A tryptophan on one of the helices of HigA, the bacterial antitoxin to HigB, is the most distinctive residue of this binding site. Nonpolar side chains surround it, with arginines toward the edges.

The target sequence is: MGAKALGVSRQALNNIVNGKAGISPEMAIRLSKAFGSTPETWLRLQMAYDLALARQHEGSILVARVTAQSCDNGISS

The starting design, a 93-residue minibinder, is: SNEEIREAATALTRWAVKIIRAAGPDQREIAREAASQFATIFREIAENIPNLSPELREQLRRLSRVFDRLERAAEEGDDEEIDEALRELLRLA

Computed backbone of the complex, before any changes:
């Protein structure tokens, strides 16, 4: 009946909503089997959330681009 | 059971709103994608699961319609309508 078709425990869903867990690849497969869509879509939604949180502090993440010309600033002088 | 389905629908709807509100510059694309998927999911549950209570079936149908509205708002770039649809989803959930 409906419980077997849903296959995803109440605890698992609550953990995701509460932020205690992100959607793992295994969970994405479970969600796609239970509710439809694709594992890739579930993971994309989780990735968007994780990236959005990191971007709140993006200005404090100071990293220079790694290039063959990383020392180029001094050449013309 | 009906209780498990209702709890899943509430949790997934709240999760979707949370993600979309946090999406930043990608909000419209994420809203469109999430809305398309959840509208389909909830419509298919409402139409295909026998033994749903009439109240749960109608709630799923209402959620599906708001997600359809959200998808359209995202496609049109209507940020005010996106926010209104998100508020309505939380009210229904």
């Amino acid at each position: 009946m409906g419980a077997k078709a849903l296959g995803v425990s109440r605890q698992a869903l609550n953990n995701i909503v509460n932020g205690k867990a992100g959607i793992s690849p295994e969970m994405a497969i479970r969600l796609s089997k239970a509710f439809g869509s694709t594992p890739e879509t579930w993971l994309r939604l989780q990735m968007a959330y994780d990236l959005a949180l990191a971007r709140q502090h993006e200005g404090s993440i100071l990293v220079a681009r790694v290039t063959a010309q990383s020392c180029d600033n001094g050449i013309s002088s | 059971s009906n209780e498990e389905i209702r709890e899943a629908a509430t949790a997934l709807t709240r999760w979707a709103v949370k993600i979309i509100r946090a999406a930043g510059p990608d909000q419209r694309e994420i809203a469109r994608e999430a809305a398309s998927q959840f509208a389909t999911i909830f419509r298919e549950i409402a139409e295909n699961i026998p033994n749903l209570s009439p109240e749960l079936r109608e709630q799923l149908r209402r959620l599906s319609r708001v997600f359809d509205r959200l998808e359209r708002a995202a496609e049109e770039g209507d940020d005010e309508e996106i926010d209104e649809a998100l508020r309505e989803l939380l009210r229904l959930a």

Every structure and binding outcome here is a computational prediction, not an experimental measurement.

The binder meets this tryptophan, Trp42, with Leu12 and Trp15 from its first helix and Phe38 from its second. Binder Glu7 and Glu33 form salt bridges with target Arg10 and Arg44. Each mutant is made from, and compared with, the best design so far.

## Mutant 1: I41T

I41T is disfavored by the calculation. Binder Ile41, in helix 2, lies against target Phe35. Threonine keeps that contact and adds a hydrogen bond to the Phe35 backbone, but in this background the bond apparently fails to repay the lost nonpolar surface.

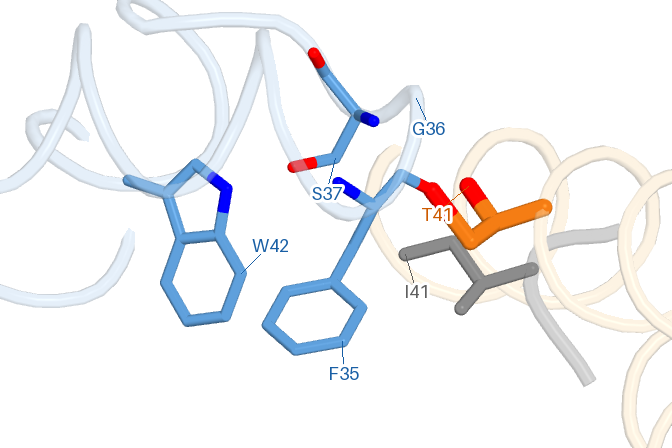
I41T near target Phe35 and Trp42, with the old side chain in gray, the new one in orange and target residues in blue. These views use one predicted model apiece and draw its polar contacts as dashes; the description keeps to bonds found in a majority of the models.

## Mutant 2: E4L, L12K, E29K

Together, E4L, L12K and E29K bring a large predicted loss, and the binder can no longer be placed reliably. Its Leu12 had rested against target Phe35 and Trp42, whereas Glu4 only grazed the target and Glu29 had no lasting contact. Burying lysine's charge is a plausible cause, though L12K is not tested alone.

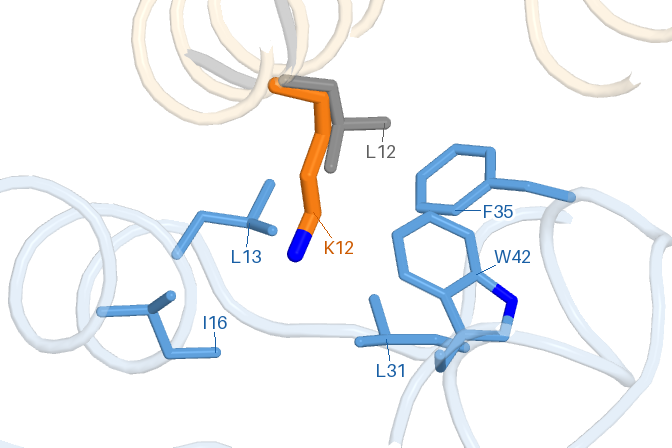
L12K, overlaid on the earlier design's pose, near target Leu31, Phe35 and Trp42.

## Mutant 3: E4D, E7L, Q37L

The mutant with E4D, E7L and Q37L outperforms the starting design in silico. In helix 1, the shorter Asp4 settles against target Gly2, and Leu7 trades a salt bridge for nonpolar contact with target Arg10. In helix 2, Leu37 gives up glutamine's hydrogen bond to target Ser37 and meets Trp42. Nonpolar packing may be worth more here than exposed polar bonds, although the credit cannot be divided. All three substitutions are carried forward.

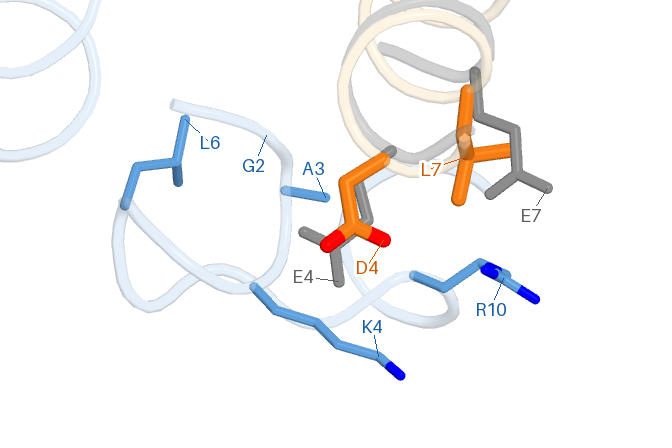
E4D and E7L beside target Gly2, Ala3 and Arg10.

## Mutant 4: A8L, E33L, A34G

A predicted loss follows from A8L, E33L and A34G. Binder Leu8 reaches target Phe35, but binder Leu12 loses it, suggesting crowding. Leu33 replaces the salt bridge to target Arg44 with packing against Arg44 and Leu45. Gly34 nearly loses alanine's contact with target Leu45, and glycine may also loosen helix 2.

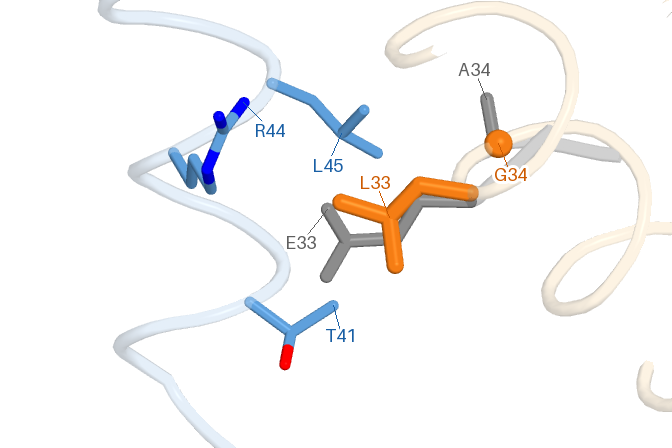
E33L and A34G facing target Thr41, Arg44 and Leu45.

## Mutant 5: D4W, W15Q, F38L

D4W, W15Q and F38L are strongly disfavored by the calculation, which finds no trustworthy complex. Binder Trp15 had spanned target Ile16, Ile23, Trp42, Leu45 and Gln46, a largely nonpolar surface that glutamine would cover poorly. That is the likeliest explanation, but the binder also loses an aromatic ring beside target Trp42 and gains bulk beside Gly2.

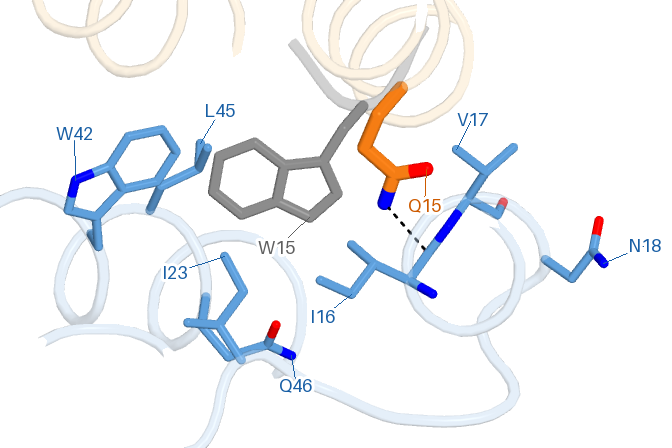
W15Q among target Ile16, Ile23, Trp42 and Leu45.

## Mutant 6: R14H

R14H leaves predicted binding essentially unchanged. Binder Arg14 leans on target Val17, while the shorter histidine makes no persistent contact, so this helix 1 interaction seems dispensable. The substitution is not retained.

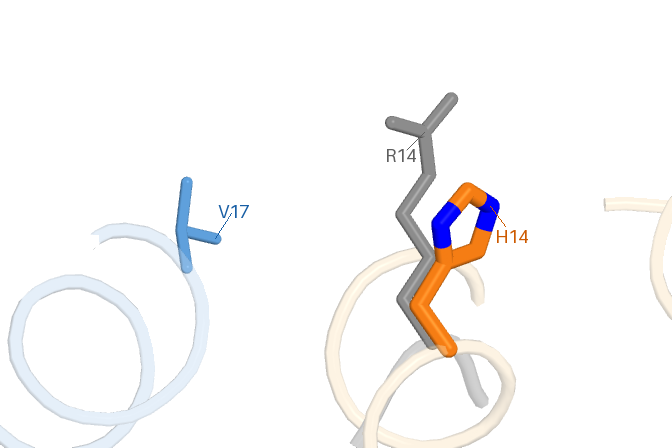
R14H beside target Val17.

## Mutant 7: A11R, K18N, E33W

With A11R, K18N and E33W, the design underperforms badly in silico and has no dependable binding mode. Binder Ala11 had sat against target Leu13, where a long, charged arginine may not fit. Asparagine may be too short for Lys18's hydrogen bond to the target Val17 backbone, and tryptophan cannot form Glu33's salt bridge with target Arg44. Any of these could contribute.

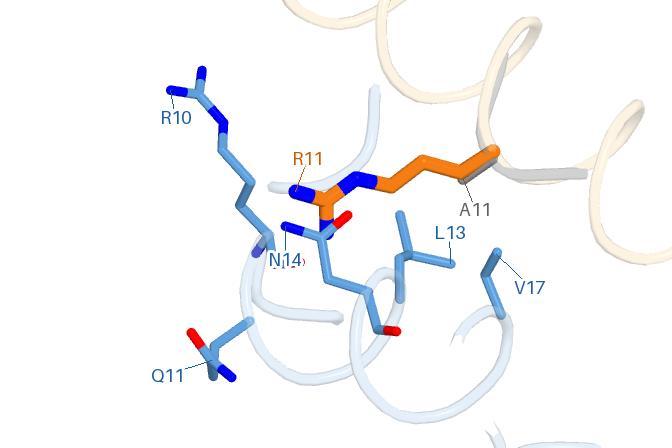
A11R, overlaid on the earlier design's pose, near target Arg10, Leu13 and Val17.

## Mutant 8: R14H, K18R, A23L

Combining R14H, K18R and A23L gives a predicted gain. Lys18 had hydrogen-bonded to the backbone of target Val17. Arginine, with its forked guanidinium group, bonds to the backbone of both Ile16 and Val17 and also lies against Tyr49. In the binder's loop, Leu23 reaches target Ala48, where alanine had only brushed Ala52. His14 keeps the contact with Val17.

Since R14H alone was neutral, the gain probably involves K18R, A23L or both. All three enter the best design so far.

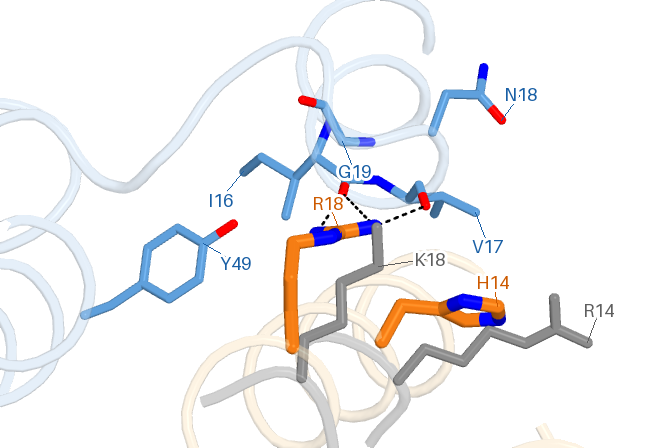
K18R and R14H near target Ile16, Val17 and Tyr49.

## Mutant 9: A8E, A11P, A22R

The calculation heavily disfavors A8E, A11P and A22R, and yields no credible placement. All three replace alanines in helix 1. Glu8 brings charge near target Phe35, Pro11 probably distorts the helix where it meets target Leu13 and Ile16, and Arg22 adds bulk against target Tyr49. Their separate effects are unknown.

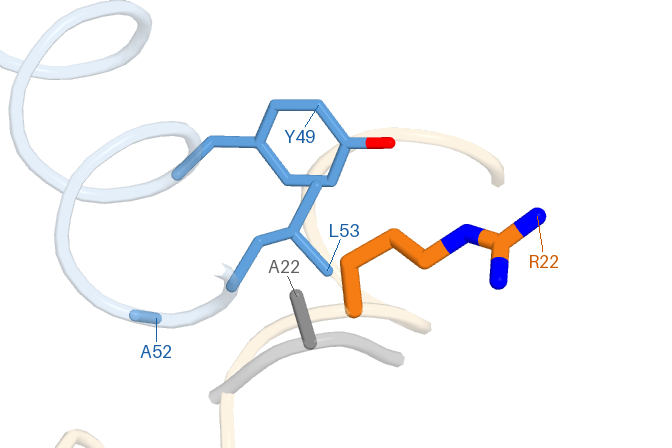
A22R near target Tyr49, Ala52 and Leu53.

## Mutant 10: S53T

S53T is neutral in silico. Neither serine nor threonine in this binder loop engages the target, so the added methyl group has little to act on. Ser53 stays.

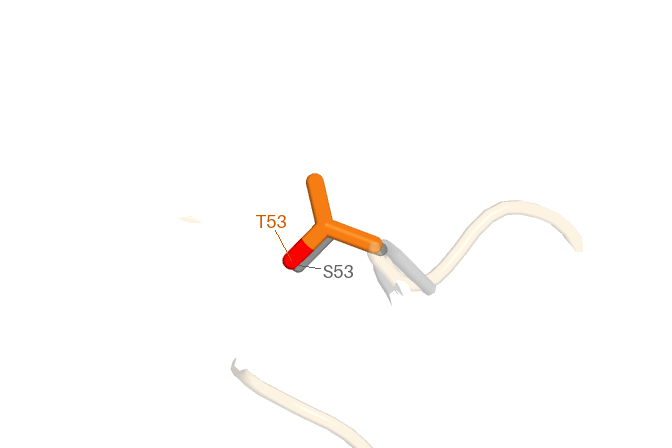
S53T, with no target residue close enough to draw.

## Mutant 11: E33L

E33L makes no appreciable difference to the prediction and is set aside. Binder Glu33 has no stable contact in this background, and leucine's new packing against target Arg44 and Leu45 brings no evident benefit. This hints that the loss in mutant 4 owes more to A8L or A34G.

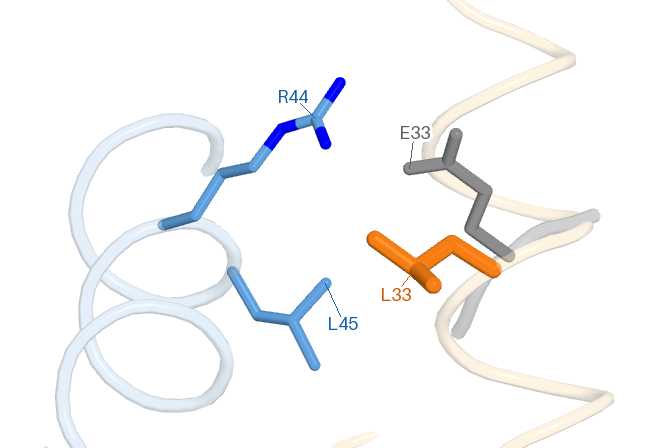
E33L beside target Arg44 and Leu45.

## Mutant 12: D4E, H14R, I45A

The combination of D4E, H14R and I45A underperforms in silico. Binder Asp4 had touched target Gly2 and formed a salt bridge with Arg10, and the longer glutamate does neither. Arg14 only skims target Val17, while Ala45 loses isoleucine's contact with target Phe35. Because the exchange at position 14 was neutral earlier, the other two substitutions are the stronger suspects.

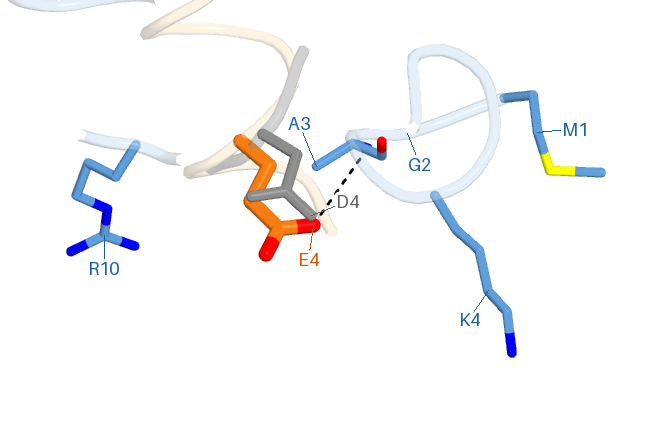
D4E near target Gly2, Lys4 and Arg10.

## Mutant 13: I41T

In this background, I41T produces neither a predicted gain nor a loss. Threonine keeps isoleucine's contact with target Phe35 but not with Trp42, while binder Phe38 picks up target Leu45. The contacts do not clearly explain the difference from mutant 1, but the cost evidently depends on context. Ile41 is kept.

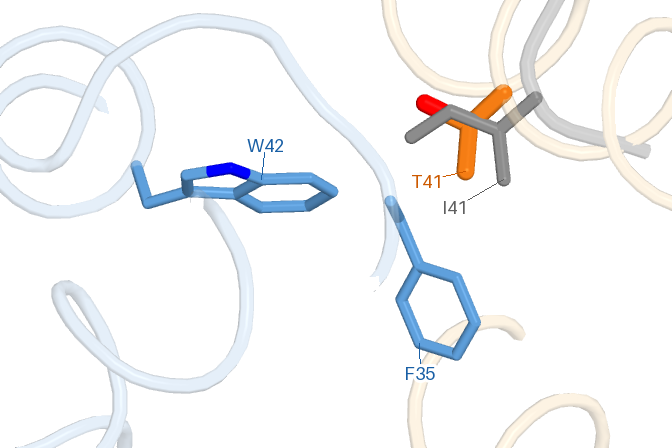
I41T beside target Phe35 and Trp42.

## Mutant 14: D4S, L7Q, A11L

D4S, L7Q and A11L are disfavored by the calculation. Ser4 loses the salt bridge to target Arg10. Gln7 hydrogen-bonds to that arginine but gives up leucine's packing against it and Leu13. The larger Leu11 touches target Leu13 and Val17 instead of Leu13 and Ile16. Binder Thr10 and His14 both lose Val17, suggesting that helix 1 shifts.

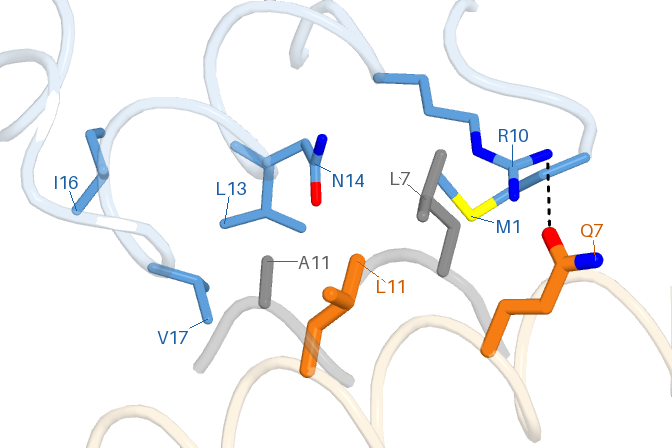
A11L and L7Q near target Arg10, Leu13, Ile16 and Val17.

## Mutant 15: F38M

F38M is favored by the calculation and is carried forward. Both side chains reach from helix 2 to target Trp42, and binder Trp15 actually loses its contact with target Ile16, so the contacts do not account for the gain. Flexible methionine may simply fit the indole ring better than rigid phenylalanine.

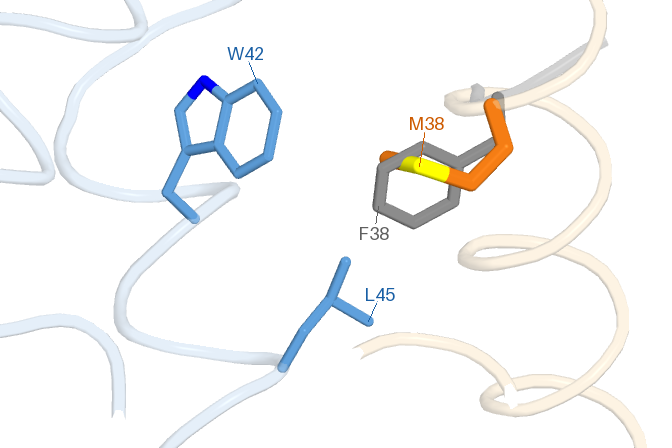
F38M beside target Trp42 and Leu45.

## Mutant 16: I41T, E44N, L86G

I41T, E44N and L86G together perform on a par with the best design so far in silico. Thr41 again keeps target Phe35 and loses Trp42. Binder positions 44, in helix 2, and 86, in helix 4, stay clear of the target before and after, which may explain the tolerance. None is adopted.

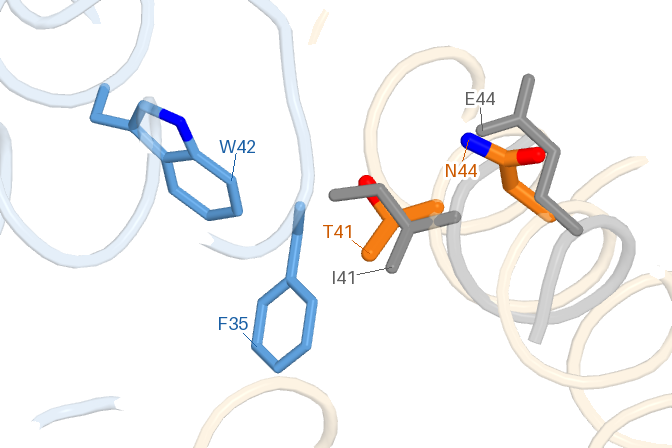
I41T and E44N, with target Phe35 and Trp42.

## What the target asks of a binder

The best design overall is mutant 15, which carries E4D, E7L, R14H, K18R, A23L, Q37L and F38M. It shows a large predicted gain over the start, with a confidently modelled interface.

Its sequence is: SNEDIRLAATALTHWAVRIIRALGPDQREIAREAASLMATIFREIAENIPNLSPELREQLRRLSRVFDRLERAAEEGDDEEIDEALRELLRLA

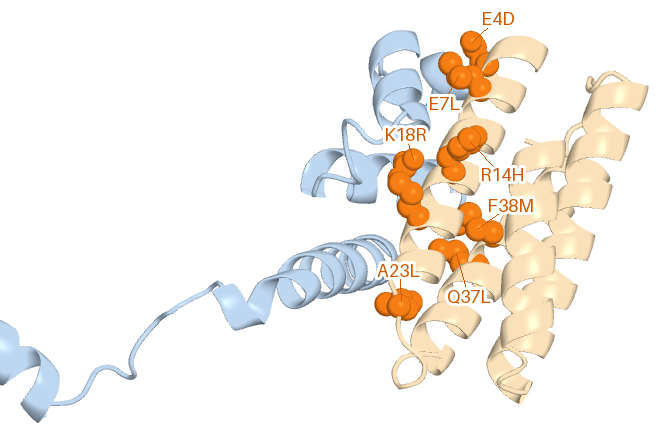
The final complex, with the target in pale blue, the binder in pale orange and side chains that differ from the start as orange spheres.

The predictions favor a nonpolar cover over target Phe35, Trp42 and Leu45. Binder Leu12, Trp15 and Ile19 supply it from helix 1, and Leu37, Met38, Ile41 and Ile45 from helix 2. Methionine is preferred to phenylalanine at position 38, while threonine at 41 is at best neutral.

Toward the edges, the favored designs place Asp4 and Leu7 against target Arg10, and Arg18 where it can bond to the backbone of target Ile16 and Val17. Binder positions 14, 33 and 53 tolerate the single substitutions tried.

The calculations argue for keeping alanine at binder positions 8, 11, 22 and 34, and for avoiding charged or polar replacements of Leu12 and Trp15, as well as proline or glycine in the contacting helices. These cautions are inferences, since each comes from mutants with several substitutions.